# Nanobody substitutions against a Zixibacteria AAA domain-containing protein

The target was an AAA domain-containing protein from a candidate division Zixibacteria bacterium, possibly just one domain of it.

Target sequence: MQIIALINQKGGVGKTTCAINIGAGLNGLGKRVLLIDLDPQAHLTYSLGIPAHELNNTVYELLKGTVTLKEIIIERNGLSLVPSSLNLSGAE

Starting nanobody, numbered sequentially: QVQLVESGGGVVQAGGSLRLSCAASGSSSTILLMAWYRQAPGNVRRLVAAIEVGNSIPNYEDSVRGRFTISRDNAENTVSLQMNSLKPEDTAIYYCNVIWDDPEDDDFKWSWGQGTQVTVSS

All structures and binding effects here were predicted by computation, not measured experimentally.

## Asn59→Arg

The binder's Asn59, in CDR2, rested against target Ile7. With arginine there, predicted binding was essentially unchanged, so the starting design remained the current lead. Arg59 only grazed target Ile7 and Gln9, suggesting that its extra length found little use.

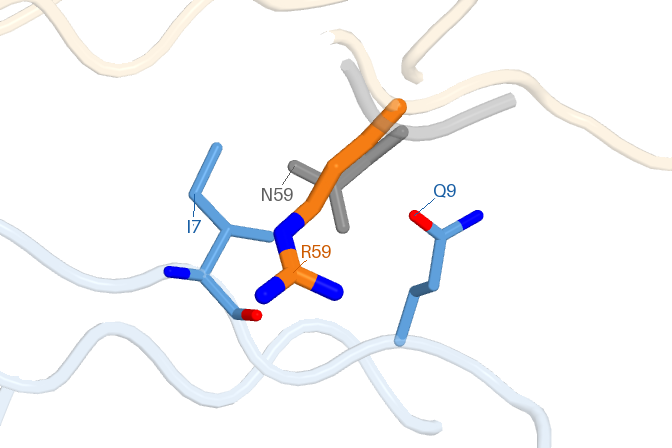
Asn59→Arg near target Ile7 and Gln9, with the old side chain gray, the new one orange and target residues blue. In every panel, a dashed line is a polar contact in that particular model; the text counts only contacts that most of the models share.

## Leu33→Val + Asn59→Lys

In CDR1, Leu33 touched target Ala5 and Ile7, while Asn59 shared Ile7. The pair produced a large predicted gain and became the current lead. Val33 kept only Ile7, and Lys59 hydrogen-bonded to that residue's backbone while lying against target Gln9. The smaller valine may have fitted the target strand better, or the new bond may have helped; their contributions could not be separated.

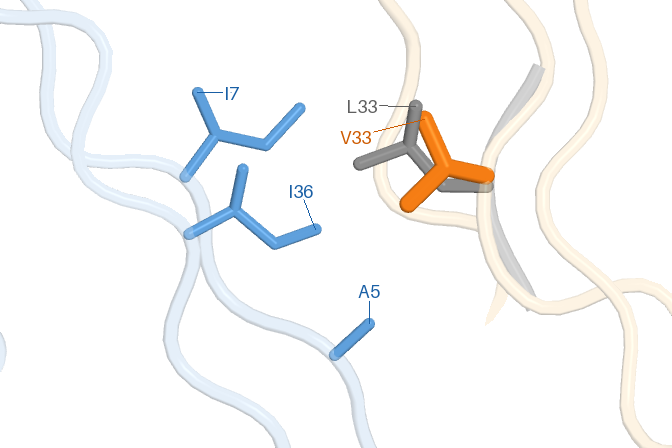
Leu33→Val beside target Ala5, Ile7 and Ile36.

## Trp110→Asp

Trp110 in CDR3 covered the target's helical residues Leu62, Leu63 and Leu69. The modelled interaction got much weaker with aspartate, and the variant was dropped. Asp110 reached only Leu69, touching it and hydrogen-bonding to its backbone, while binder Ile99 left target Ile36. In this background, the polar bond apparently could not repay the lost hydrophobic packing.

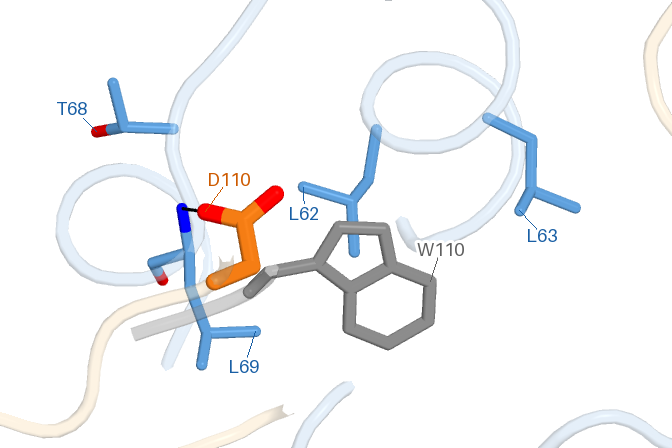
Trp110→Asp with target Leu62, Leu63, Thr68 and Leu69.

## Asp101→Trp

Asp101, also in CDR3, lay against target Ile3. Tryptophan improved predicted binding and was carried forward. It packed against both Ile3 and Arg32 of the target, although binder Asp107 lost its salt bridge to target Lys70. An indole ring probably suited this spot better than a carboxylate, since it can cover an aliphatic side chain and lie along an arginine.

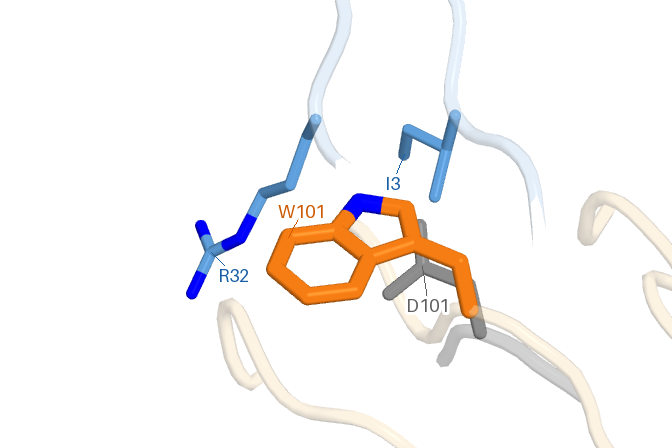
Asp101→Trp next to target Ile3 and Arg32.

## Trp110→Asp with Trp101 present

The same substitution again removed the ring from target Leu62, Leu63 and Leu69, now in the design carrying Trp101. This time the result was superior by the score and became the current lead.

Asp110 made the same Leu69 contacts as before. Binder Asp107 regained its salt bridge to target Lys70, while binder Asp106 lost its own to target Arg32, and Ile99 again left target Ile36. The local contacts did not explain the reversal. Perhaps Trp101 anchored CDR3 well enough for the loop to settle differently.

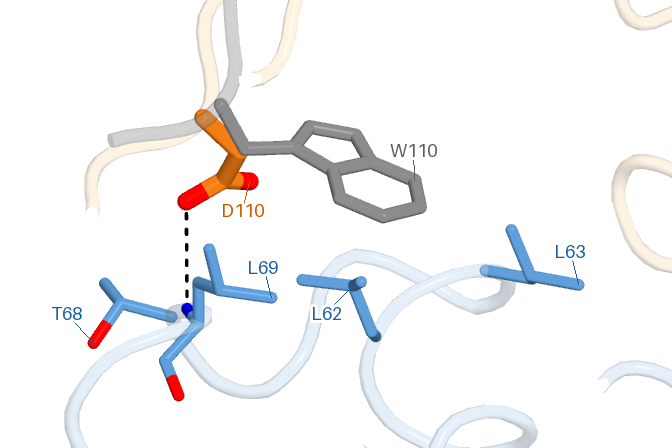
Trp110→Asp in the Trp101 background, near target Leu62, Leu63, Thr68 and Leu69.

## Glu52→Tyr + Ile99→Tyr

Glu52 in CDR2 touched target Leu6 and Ile7 and hydrogen-bonded to the Ile7 backbone. Ile99 in CDR3 now rested on target Leu69. Predicted binding fell sharply, and the pair was discarded. No reliable binding pose emerged. Losing the glutamate's bond or crowding the interface with rings were both plausible causes.

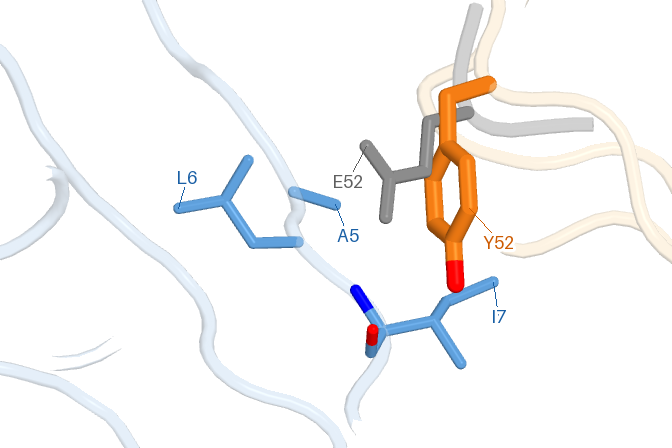
Glu52→Tyr laid onto the earlier design's pose, with target Ala5, Leu6 and Ile7.

## Ile99→Leu

Here only the binder's Ile99, the neighbor of target Leu69, changed. Conservative as it looked, the substitution brought a large predicted loss and was not kept. The complex could not be modelled with confidence. Leucine matches isoleucine in size but branches farther from the backbone, so shape may have mattered more than hydrophobicity alone.

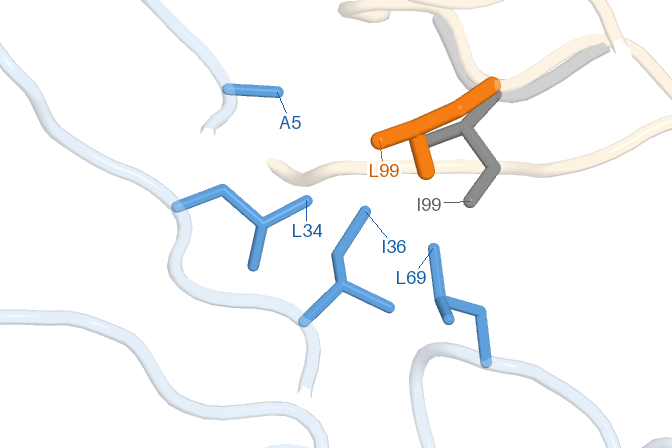
Ile99→Leu overlaid on the earlier pose, among target Ala5, Leu34, Ile36 and Leu69.

## Asp105→Glu

Asp105 in CDR3 had no persistent contact with the target. Glutamate left predicted binding about level, and the current lead kept aspartate. Glu105 found no steady partner either, as might be expected when the same charge is extended slightly into solvent.

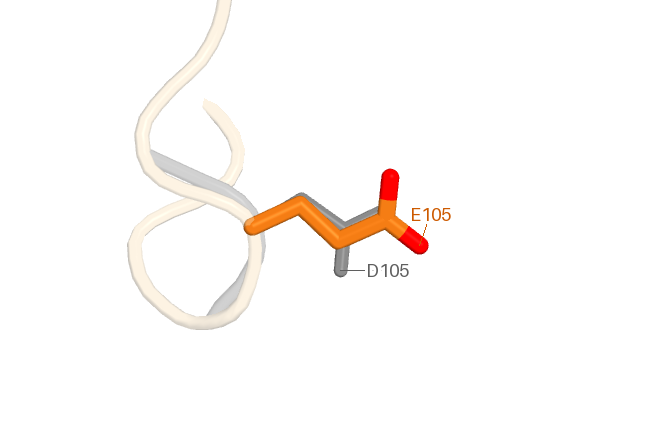
Asp105→Glu, with no target residue close enough to be drawn.

## Asp106→Phe

Neighboring Asp106 also lacked a steady contact at this stage, though it had earlier paired with target Arg32. The phenylalanine variant was far inferior by the score and was set aside. Its placement on the target was uncertain, and direct contacts offered no explanation. The aspartate may have supported the loop's shape or its general attraction to nearby positive charge.

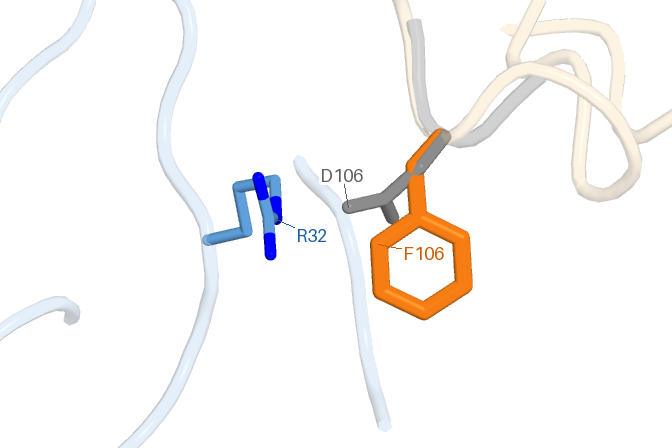
Asp106→Phe placed on the earlier pose, near target Arg32.

## Val33→Asn + Glu52→Leu + Ile99→Leu

Binder Val33 and Glu52 both met target Ile7, with Glu52 also touching Leu6, and binder Ile99 met target Leu69. The modelled interaction weakened greatly, so none of these was retained. There was no trustworthy pose to inspect. Because Ile99→Leu had caused a large loss alone, this variant said little about the other substitutions.

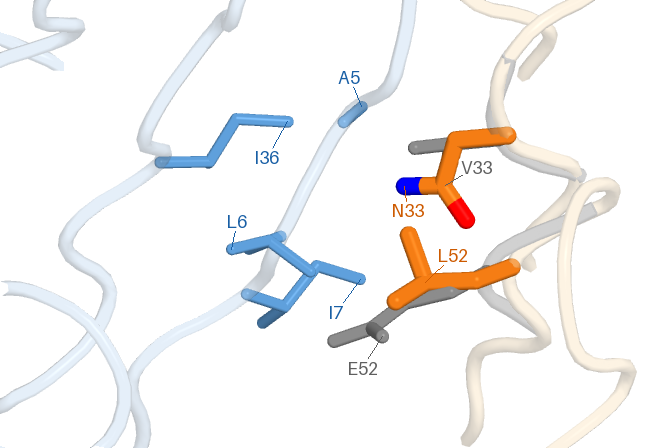
Glu52→Leu and Val33→Asn superimposed on the earlier pose, with target Ala5, Leu6, Ile7 and Ile36.

## Leu32→Glu + Asn55→His

Leu32 in CDR1 sat against target Ile3, whereas Asn55 in CDR2 only brushed target Leu6. A steep predicted loss followed, leaving the current lead in place. The variant had no well-defined pose. Putting a charge against hydrophobic Ile3 seemed the likelier problem, but the histidine could not be excluded.

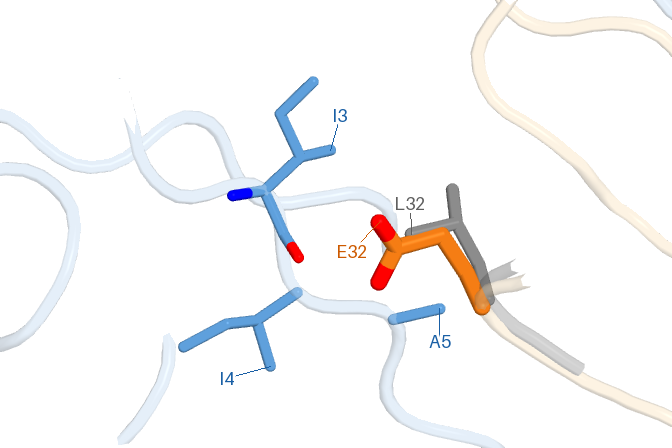
Leu32→Glu laid onto the earlier pose, beside target Ile3, Ile4 and Ala5.

## Lys59→Thr

The binder's Lys59 bonded to the target's Ile7 backbone and touched Gln9. Threonine reduced predicted binding and was not adopted. It kept Gln9 but no longer reached Ile7. In the framework, Asp62 regained a salt bridge to target Lys10, but Arg65 also approached that lysine. The lost Ile7 contact and this meeting of like charges may have outweighed the bridge.

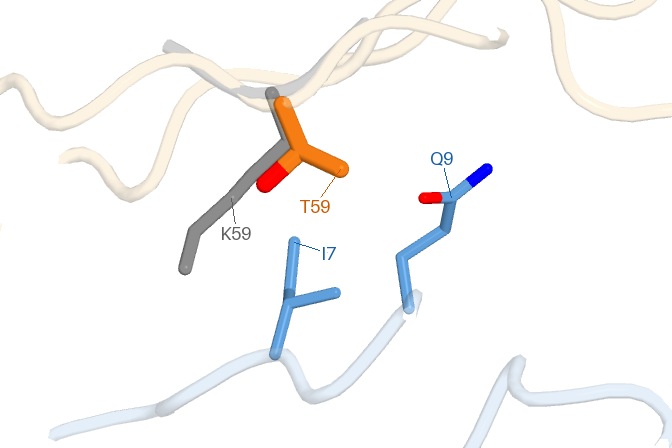
Lys59→Thr alongside target Ile7 and Gln9.

## Trp101→Lys + Asp107→Tyr

Binder Trp101 covered target Met1, Ile3 and Arg32, and binder Asp107 formed a salt bridge with target Lys70. Predicted binding was heavily reduced, and the pair was abandoned. No convincing complex was obtained. Lysine would have removed the aromatic surface and put positive charge beside target Arg32, a plausible cause that this variant did not isolate.

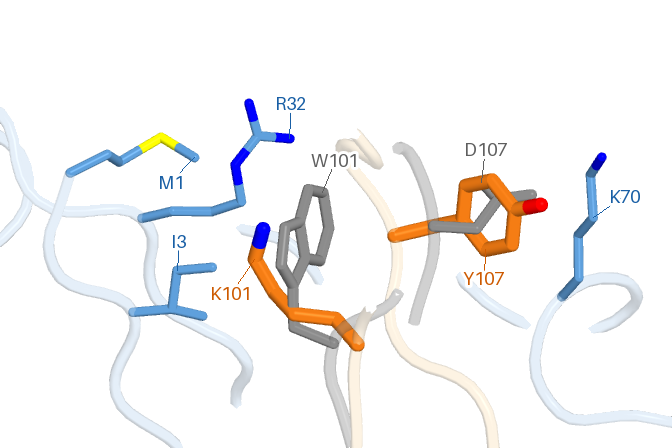
Asp107→Tyr and Trp101→Lys overlaid on the earlier pose, with target Met1, Ile3, Arg32 and Lys70.

## Leu32→Ile + Lys59→Asn + Asp107→Tyr

These binder positions contacted target Ile3, the Ile7–Gln9 stretch and Lys70, respectively. Together the substitutions made the modelled interaction stronger, giving a new current lead.

Ile32 spread across target Ile3, Ala5 and Leu34, and Asn59 touched Ile7 and Gln9. Tyr107 lay against target Lys70, Ile73 and Glu75 and hydrogen-bonded to Glu75, while binder Asp105 took over the Lys70 salt bridge. Broader packing with the charge pairing preserved probably helped, though no single substitution could be credited. Tyr107 was evidently tolerable here, which cast further suspicion on Lys101 in the preceding variant.

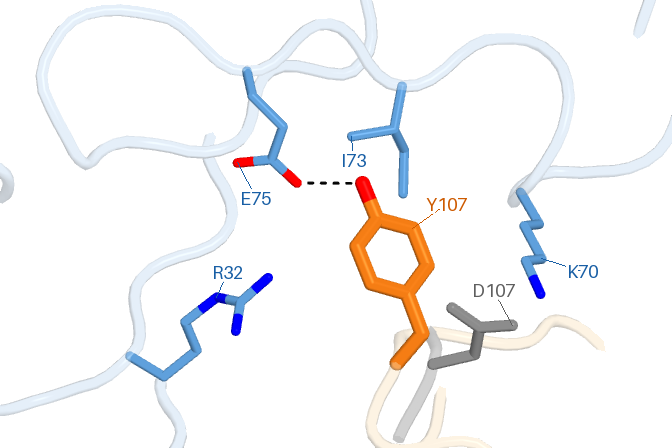
Asp107→Tyr among target Arg32, Lys70, Ile73 and Glu75.

## Asp110→Gln

The binder's Asp110 touched target Leu69 and hydrogen-bonded to its backbone. Glutamine was inferior by the score, so aspartate stayed. Gln110 reached target Leu62 as well as Leu69 but lacked the backbone bond, and binder Tyr107 lost its packing against target Glu75. In this version of the loop, a short hydrogen-bond acceptor seemed more useful than extra reach.

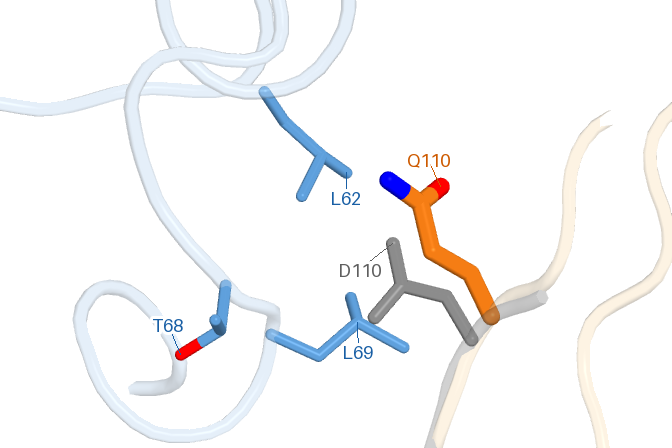
Asp110→Gln near target Leu62, Thr68 and Leu69.

## Tyr107→Asp + Lys109→Ala + Asp110→Trp

Within CDR3, Tyr107 spanned target Lys70, Ile73 and Glu75, Lys109 skimmed Leu69 and Lys70, and Asp110 bonded to the Leu69 backbone. The combination gave a large predicted loss and was not taken forward.

Asp107 paired with target Lys70 in place of binder Asp105, Ala109 hardly reached the target, and Trp110 returned to target Leu62 and Leu63. Binder Ile99 left target Leu69, and binder Phe108 left target Ser80. The loop appeared to have surrendered several cooperating contacts, so blame could not be assigned to one substitution.

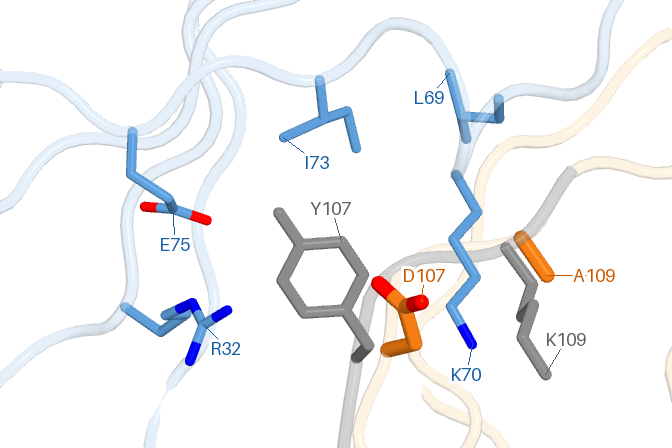
Tyr107→Asp and Lys109→Ala with target Arg32, Leu69, Lys70, Ile73 and Glu75.

## Phe108→Leu

Phe108 in CDR3 nestled among target Ile3, Arg32, Leu34, Ile73 and Ser80. With leucine the modelled interaction became far weaker, and phenylalanine was retained. The variant could not be positioned reliably. A smaller side chain probably could not fill the space that the flat ring had occupied.

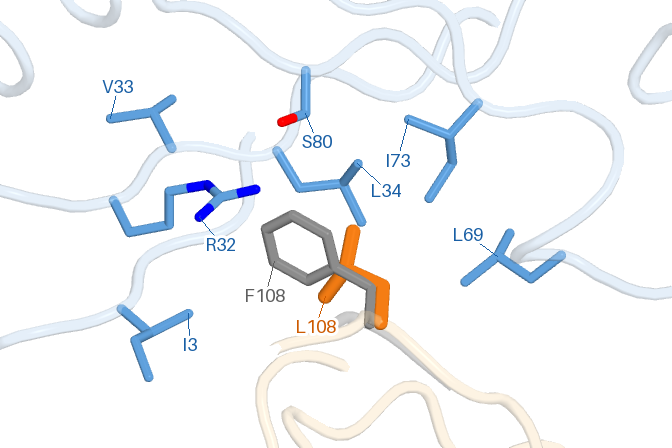
Phe108→Leu placed on the earlier pose, surrounded by target Ile3, Arg32, Val33, Leu34, Leu69, Ile73 and Ser80.

## The final design and what the predictions favored

The best design carried Leu32→Ile + Leu33→Val + Asp101→Trp + Asp107→Tyr + Trp110→Asp, with position 59 back at asparagine. Its predicted binding was far better than that of the start, and its interface was modelled confidently.

Final sequence: QVQLVESGGGVVQAGGSLRLSCAASGSSSTIIVMAWYRQAPGNVRRLVAAIEVGNSIPNYEDSVRGRFTISRDNAENTVSLQMNSLKPEDTAIYYCNVIWWDPEDDYFKDSWGQGTQVTVSS

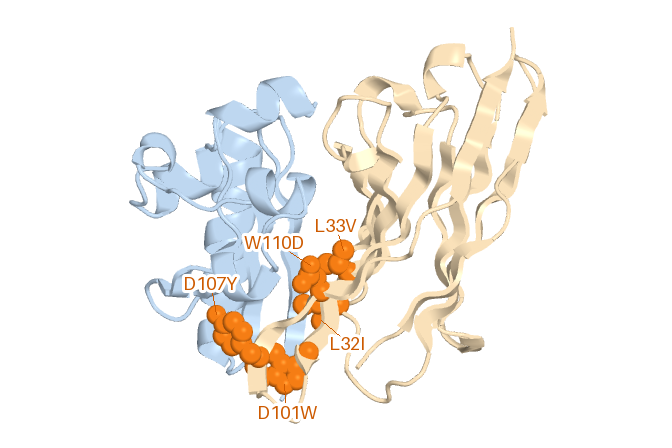
The whole final complex, with the target pale blue, the binder pale orange and side chains that differ from the start as orange spheres.

The predictions favored hydrophobic cover for the target's strands: aromatic Phe108 and Trp101 around target Ile3 and Arg32, and branched Ile32 and Val33 along target Ile3, Ala5 and Ile7. Binder Ile99 sat against target Leu69, while framework Tyr37 and Trp112 covered target Leu63, although those framework positions were never varied.

The favored polar contacts were binder Glu52 to the target's Ile7 backbone, Tyr107 to target Glu75, and an acidic CDR3 residue to target Lys70. Position 59 accommodated asparagine or lysine near target Ile7 and Gln9. At position 110, a short acceptor for the target's Leu69 backbone was preferred, but only once Trp101 was present.

The clearest substitutions to avoid were leucine at binder position 99 or 108 and phenylalanine at 106, followed by threonine at 59 and glutamine at 110. On weaker evidence from combined substitutions, the predictions also disfavored replacing Glu52, putting glutamate at 32 or putting lysine at 101.